Biochemist: The target is a bacterial YokE-like PH domain-containing protein.

Target sequence: MGLFSKKPKELEYDTADCVNKKTRMRELFNEAVADGDTYEILHATETSSKFEKGFVFNTNTTTFYYYILGYRKSDCKIVLVQTDRELTRHSDAFFVDMDAVVNVYYNPKQIQACLIYKKGYSSYGEILTIEDIGSKTMFGIANMVQKEEREAFLDFLESVRSRLEQAGYKLDKWKRQ

Starting minibinder: MKLEKLPGADPETREHLWRGTFEDGGDTVRINVSAYPALKSDARVVRYIQRKAAEVLAERAAQ

This is the structural model for those sequences.
Amino acid sequence: MGLFSKKPKELEYDTADCVNKKTRMRELFNEAVADGDTYEILHATETSSKFEKGFVFNTNTTTFYYYILGYRKSDCKIVLVQTDRELTRHSDAFFVDMDAVVNVYYNPKQIQACLIYKKGYSSYGEILTIEDIGSKTMFGIANMVQKEEREAFLDFLESVRSRLEQAGYKLDKWKRQ
Amino acid sequence: MKLEKLPGADPETREHLWRGTFEDGGDTVRINVSAYPALKSDARVVRYIQRKAAEVLAERAAQ
Repeated sequence: MGLFSKKPKELEYDTADCVNKKTRMRELFNEAVADGDTYEILHATETSSKFEKGFVFNTNTTTFYYYILGYRKSDCKIVLVQTDRELTRHSDAFFVDMDAVVNVYYNPKQIQACLIYKKGYSSYGEILTIEDIGSKTMFGIANMVQKEEREAFLDFLESVRSRLEQAGYKLDKWKRQ
Repeated sequence: MKLEKLPGADPETREHLWRGTFEDGGDTVRINVSAYPALKSDARVVRYIQRKAAEVLAERAAQ
């Protein structure tokens, strides 16, 4: 273990910064969502990538979007509030159309929660990266330690999956690890 | 914009990697460029990334 293992860097983070960022996320979410106190929240990101193969250069352009993700178990709501990396502003709330969701799964290798919309909907779904310290993603927010919040969100997604199975949908395999 | 020449080469293609990073409207944009070693000066890659960044900004502004 010790000699051939690199300890993850999550133990070397700015804890005051983490607390400040979580406090700021709650403030921004509550500004954007009228009953925001009733939602559990965590940080999430989405990316958009474009690959271009050229004669001289290969180019991968990635745009990194930052969200405050809210969910509420009592009525099965998911809300996204877009913010900036420094948590200084917020968008209007975007409420996920849960009636359009036909599949939910988690990719533990990519640290991604996936919501898939029904065919013919305006988008494929949401692919939300839920990073904590030690994540392999390059686009995460610094000092965000949220393993417990992520596990609670995955518990909520299991309840969403159960409702989808009861409604007759066939779902992708669920694995958290 | 922050410009970096990354150490080493892409393990799959053996191409050298460059990265430009900038922010626009609160979003972070990263442009990763791989270039074949025989066809590039550093100045050529930098100009390419700068042109690419301008294209991305124009596309985003049109949305």

Structural biologist: All structures and binding outcomes here are computed predictions, not measurements.

Biochemist: Is the variant with E to S at position 23 and R to P at position 30 predicted to be the better binder?

Structural biologist: No, it is predicted far worse, so the start remains the baseline. Originally, binder E23 lies near the target's E86, while binder R30 makes a backbone hydrogen bond with target T62 and rests against F139. The variant cannot be placed reliably. Proline lacks an amide hydrogen and plausibly disrupts strand pairing, though neither mutation is tested alone.

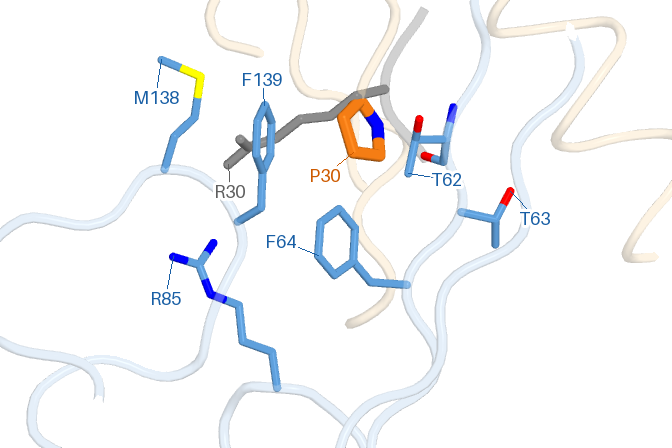
R to P at position 30, with the old side chain gray, the new one orange, and target residues including T62 and F139 blue. Here and below, any dashes link polar atoms that lie close in one sampled model; some don't hold up in repeat predictions, and the text doesn't count them.

Biochemist: Is D to E at position 27 predicted to strengthen binding?

Structural biologist: No, predicted binding is weaker. Both side chains lie against target Y65 and hydrogen-bond to Q82. The longer glutamate also reaches target T63, and binder R19 meets target F139, so the contacts leave the decline unexplained.

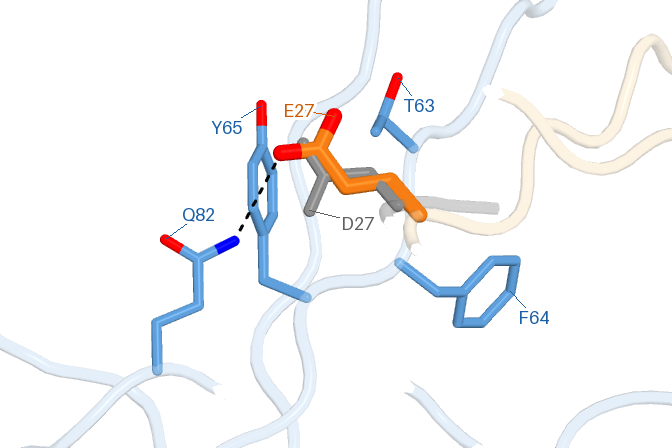
D to E at position 27, beside target T63, Y65 and Q82.

Biochemist: How does V to A at position 33, with V to Y at position 56, compare with the baseline?

Structural biologist: Its predicted affinity falls short. Binder V33 nestles against target F57 and T59, whereas alanine only grazes the target. The new tyrosine hydrogen-bonds to target T63, but the binder's helix loses contacts with target F57 and T59. Lost packing may outweigh the added bond.

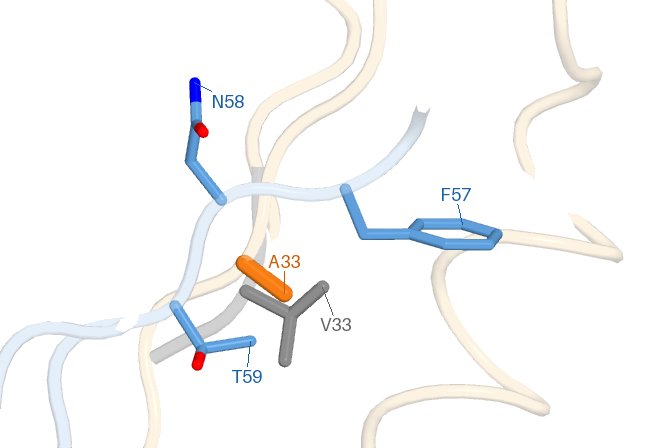
V to A at position 33, beside target F57, N58 and T59.

Biochemist: What's the binding verdict on V to F at position 33?

Structural biologist: Very unfavorable: predicted binding is much weaker, and no dependable bound arrangement emerges. The aromatic ring is probably too large for the space valine fills against target F57 and T59.

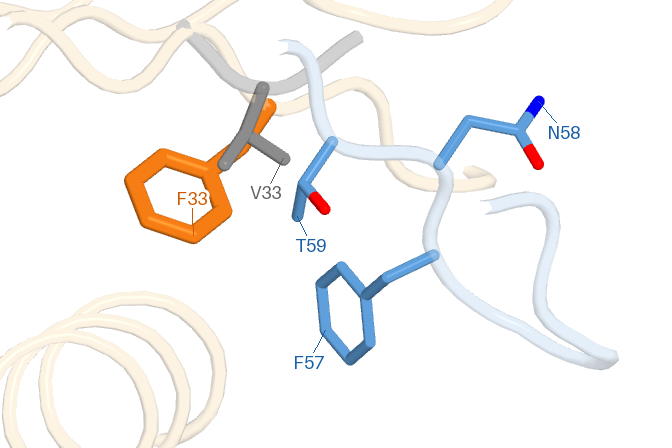
V to F at position 33, with target F57, N58 and T59.

Biochemist: Does R to S at position 30 give a better predicted binder?

Structural biologist: Yes, it is predicted better and becomes the baseline. Serine keeps the backbone bond to target T62 and the contact with F139. Binder T21 and T28 now reach that ring too, and binder N32 adds a hydrogen bond to target N60's backbone. Removing the long arginine may let its neighbors settle closer.

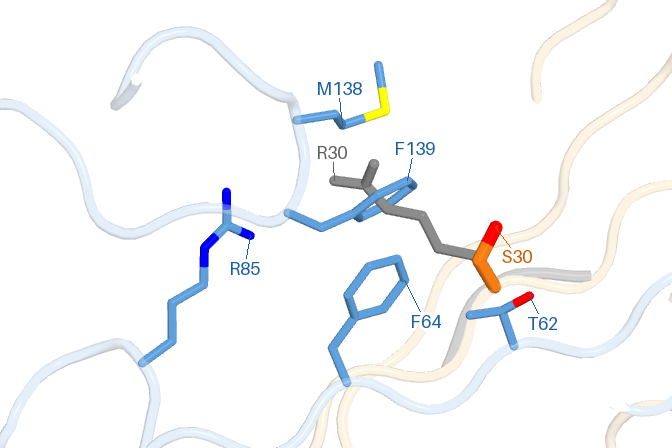
R to S at position 30, near target T62, F64 and F139.

Biochemist: Is N to D at position 32 expected to tighten binding?

Structural biologist: No, the prediction is comparable. Aspartate loses asparagine's extra hydrogen bond to target N60 but retains the backbone pairing, suggesting that the extra bond matters little.

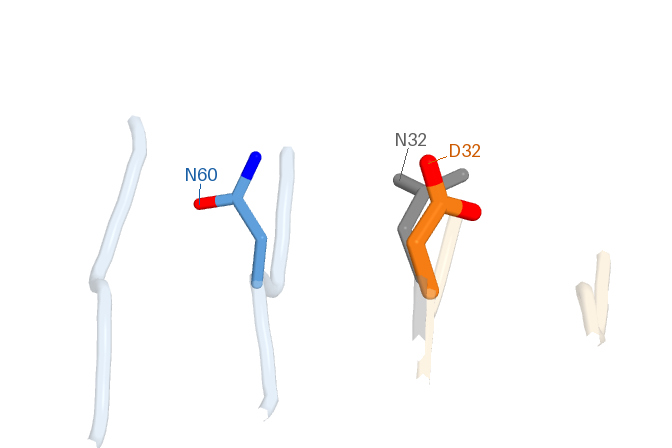
N to D at position 32, opposite target N60.

Biochemist: How does G to Y at position 25, with S to Y at position 30, compare in affinity?

Structural biologist: It is predicted to trail the baseline. Binder Y25, in a loop, forms a hydrogen bond involving backbone with target R89, which glycine only brushes. Binder Y30 adds contact with target F64, but binder T21 and T28 lose target F139, and T28 also loses F64. Bulk at 30 may displace them, although either mutation could be responsible.

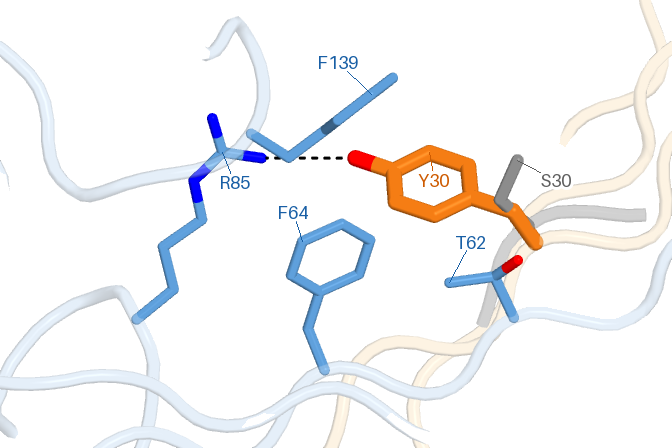
S to Y at position 30, near target T62, F64 and F139.

Biochemist: What's the verdict on S to T at position 34?

Structural biologist: Indifferent: no real change in predicted binding. Both residues pair with target N58 through the backbone, which seems unaffected by an added methyl group. Serine stays.

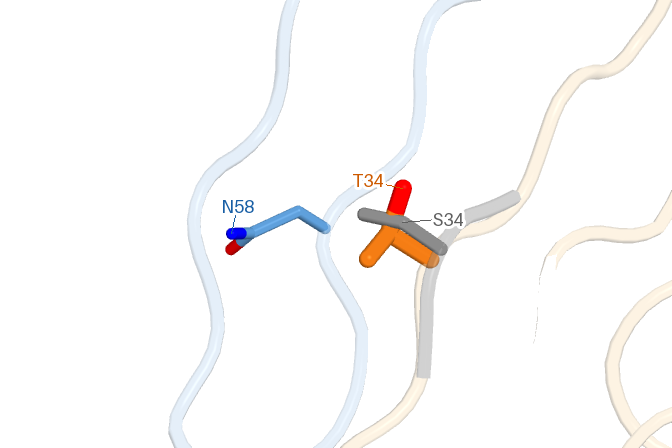
S to T at position 34, opposite target N58.

Biochemist: Is S to H at position 30, with V to T at position 33, predicted to be better?

Structural biologist: No, it is predicted worse. Like tyrosine, histidine reaches target F64 while binder T21 and T28 lose target F139. Binder T33 keeps valine's contact with target F57 and adds a hydrogen bond to T59. Crowding at 30 or polarity at 33 could be the cost; this step cannot separate them.

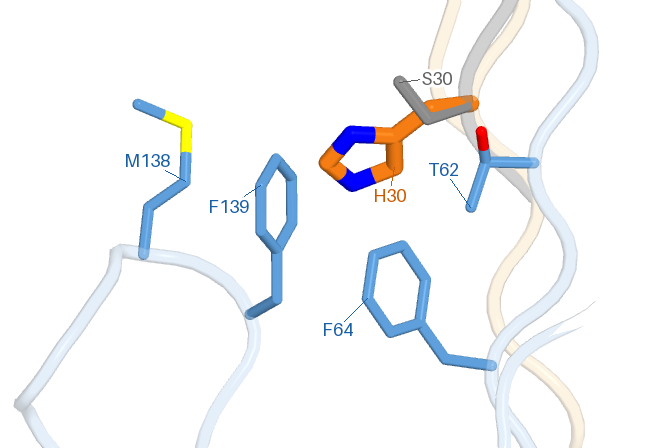
S to H at position 30, near target T62, F64 and F139.

Biochemist: Is the variant with T to K at position 28 predicted to bind more strongly?

Structural biologist: No, it is expected to bind more weakly. Threonine touches target F64, Y66 and F139 and hydrogen-bonds to Y66. Of those, lysine keeps only F64, and it brings positive charge near target R85. Lost packing and repulsion probably both contribute.

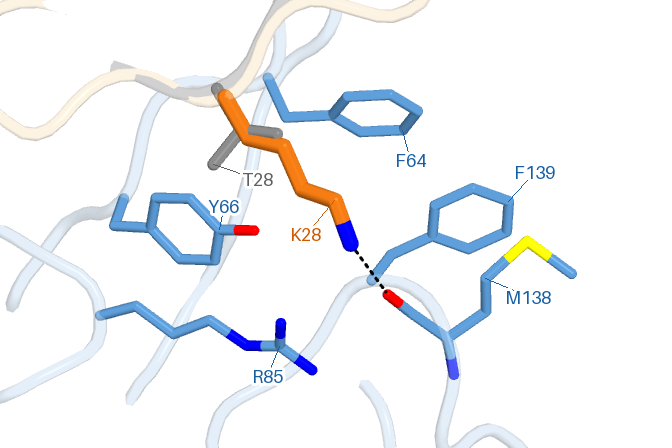
T to K at position 28, among target F64, Y66, R85 and F139.

Biochemist: How does K to V at position 52 compare with the baseline?

Structural biologist: It matches closely in predicted affinity. The lysine on the binder's helix forms a salt bridge with target E52, while valine merely skims target T59 and T61. The bridge apparently adds little, as is common when water competes for the charges. Lysine stays.

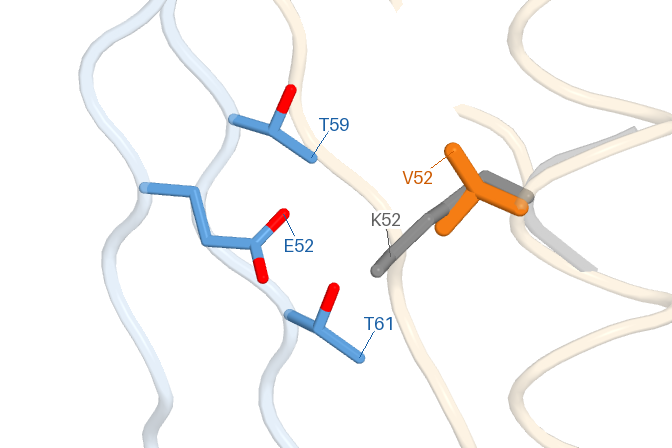
K to V at binder position 52, near target E52, T59 and T61.

Biochemist: What's the binding verdict on D to S at position 27?

Structural biologist: Indifferent: predicted binding hardly shifts, and aspartate is retained. Serine gives up packing against target Y65 but still hydrogen-bonds to Q82, so a short polar residue seems sufficient, charged or not.

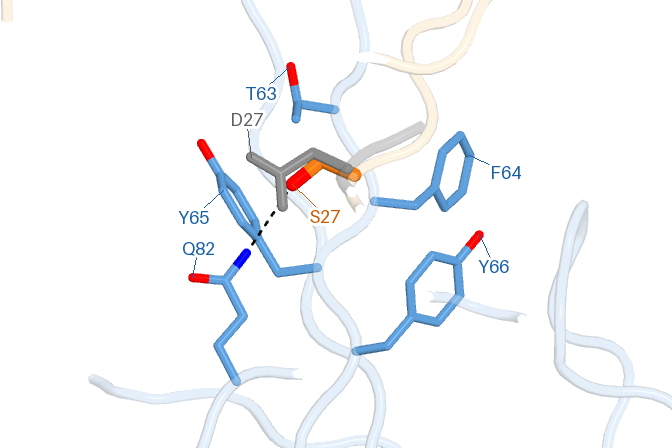
D to S at position 27, beside target Y65 and Q82.

Biochemist: Do N to E at position 32 and R to E at position 44 make a better predicted binder?

Structural biologist: Yes, the pair is predicted better, and both enter the baseline. The contacts do not show why. Binder E32 keeps only the backbone pairing with target N60, position 44 remains at the fringe of target F57, and binder V45 and Y48 lose contacts with target F57 and T59, respectively. The more negative overall charge might help, but neither mutation can be credited alone.

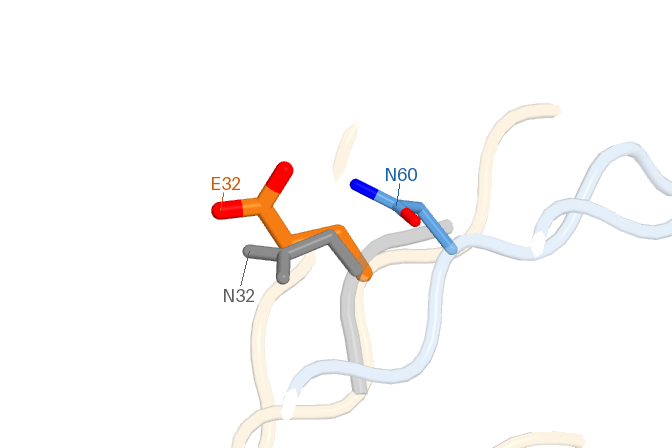
N to E at position 32, opposite target N60.

Biochemist: Is E to N at position 23, with R to G at position 60, predicted to strengthen binding?

Structural biologist: No, modelled binding weakens. Asparagine removes a negative charge near target E86, and glycine loses arginine's glancing contact with target T63 and Y65. Neither new residue engages the target consistently. Glycine may loosen the binder's helix, masking any benefit from reduced repulsion.

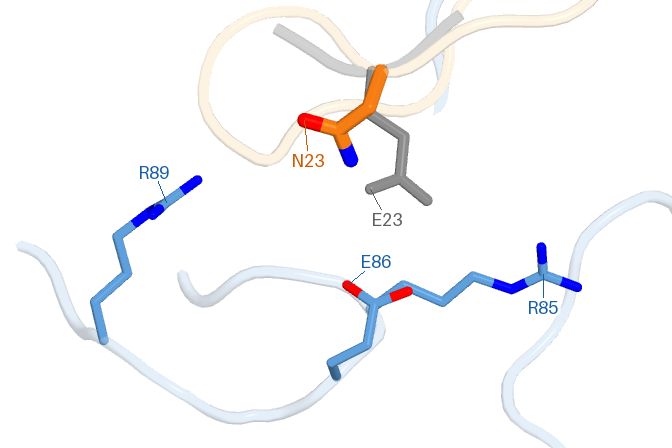
E to N at position 23, with target R85, E86 and R89.

Biochemist: Where does S to V at position 30 stand against the baseline?

Structural biologist: Their predicted affinities are close, so serine remains. Valine preserves the bond to target T62 and the contact with F139, and adds F64, while binder Y48 regains target T59. This position seems to accept a compact side chain, whether polar or hydrophobic.

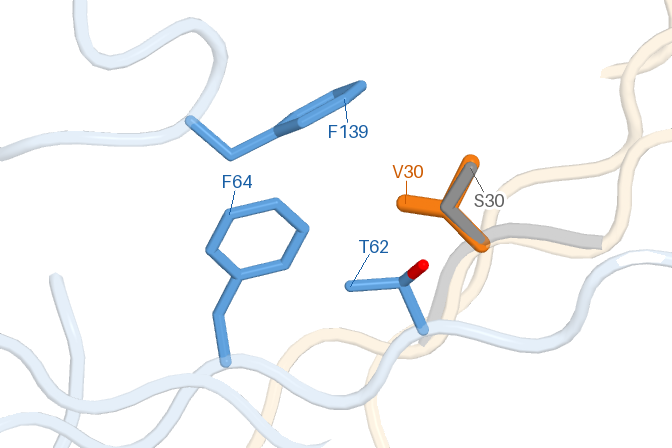
S to V at position 30, near target T62, F64 and F139.

Biochemist: What's the verdict on K to A at position 40?

Structural biologist: Favorable: predicted binding is stronger, and alanine joins the baseline. In this binder loop, lysine lies against target V56 and F57. Alanine keeps only F57, but binder V45 regains its contact with that ring. A small nonpolar residue may let loop and helix fit around it more closely.

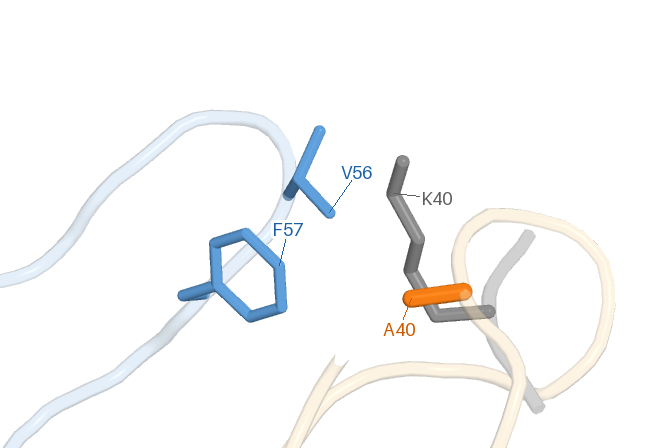
K to A at position 40, beside target V56 and F57.

Biochemist: Is V to R at position 29 predicted to make a better binder?

Structural biologist: No, it is predicted far worse. Valine has only marginal contact with target T61, T62 and T63. Arginine hydrogen-bonds to T63, while binder K52 loses target T59. Those small changes hardly explain the large drop; perhaps a long charged residue disturbs packing between the binder's strand and helix.

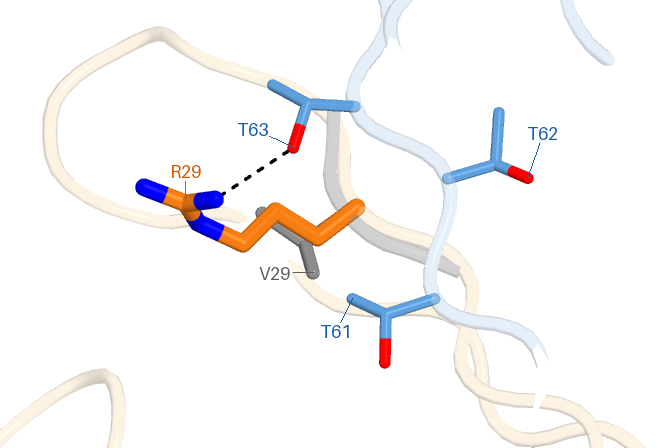
V to R at position 29, alongside target T61, T62 and T63.

Biochemist: Is A to V at position 35 expected to bind the target more tightly?

Structural biologist: No, computed binding is comparable, and alanine stays. Either residue sits against target V56 and F57. Binder Y48 gains contact with target T59 as binder V33 loses it, possibly an even trade.

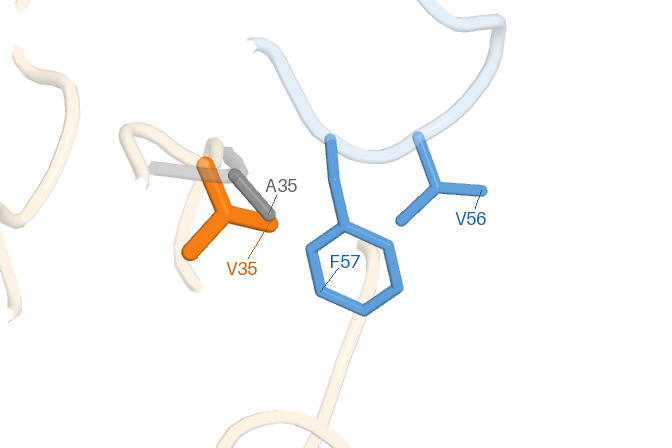
A to V at position 35, beside target V56 and F57.

Biochemist: How does E to H at position 23, with V to L at position 33, compare with the baseline?

Structural biologist: It falls far short in predicted affinity. Histidine removes the like charge near target E86 but makes no lasting contact. Leucine touches target F57 and T59 as valine does, while binder I31 gains target T61 and binder K52 loses target T59. Leucine's shape may shift the packing, though its effect is not isolated.

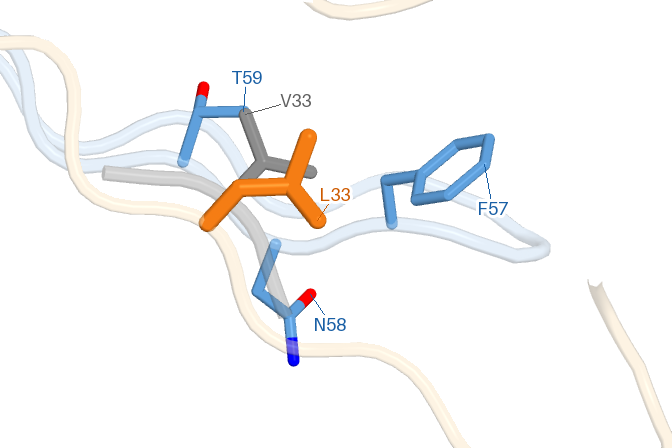
V to L at position 33, beside target F57, N58 and T59.

Biochemist: Which design ranks highest overall?

Structural biologist: The one carrying R to S at position 30, N to E at position 32, K to A at position 40 and R to E at position 44. Its predicted binding is far better than the start's, and its interface is modelled with confidence.

Final sequence: MKLEKLPGADPETREHLWRGTFEDGGDTVSIEVSAYPALASDAEVVRYIQRKAAEVLAERAAQ

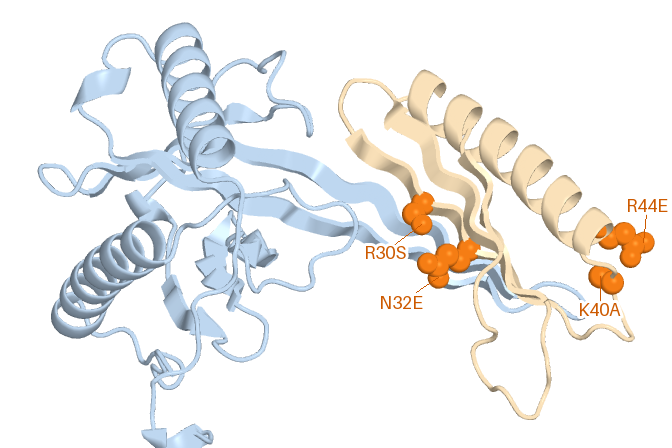
The final complex, with the target pale blue, the binder pale orange and side chains differing from the start as orange spheres.

Biochemist: What does this target want from a binder?

Structural biologist: The predictions favor a binder strand whose positions 28, 30, 32 and 34 pair through the backbone with target F64, T62, N60 and N58, with snug packing at both ends.

Near target Y65, Y66 and F139, they favor a short polar residue at binder position 27, threonine at 28, and compact serine or valine at 30. Around target F57, they favor valine at binder position 33, alanine or valine at 35, and alanine at 40, supported by binder V45 and Y48. Glutamates at 32 and 44 are favored as a pair, while the salt bridge from binder K52 appears dispensable.

They argue against lysine at 28, arginine at 29 or 30, glutamate at 27 and phenylalanine at 33. Less certainly, because the evidence comes from paired mutations, they also discourage proline or aromatic rings at 30, other replacements for valine at 33, and glycine at 60 in the binder's helix.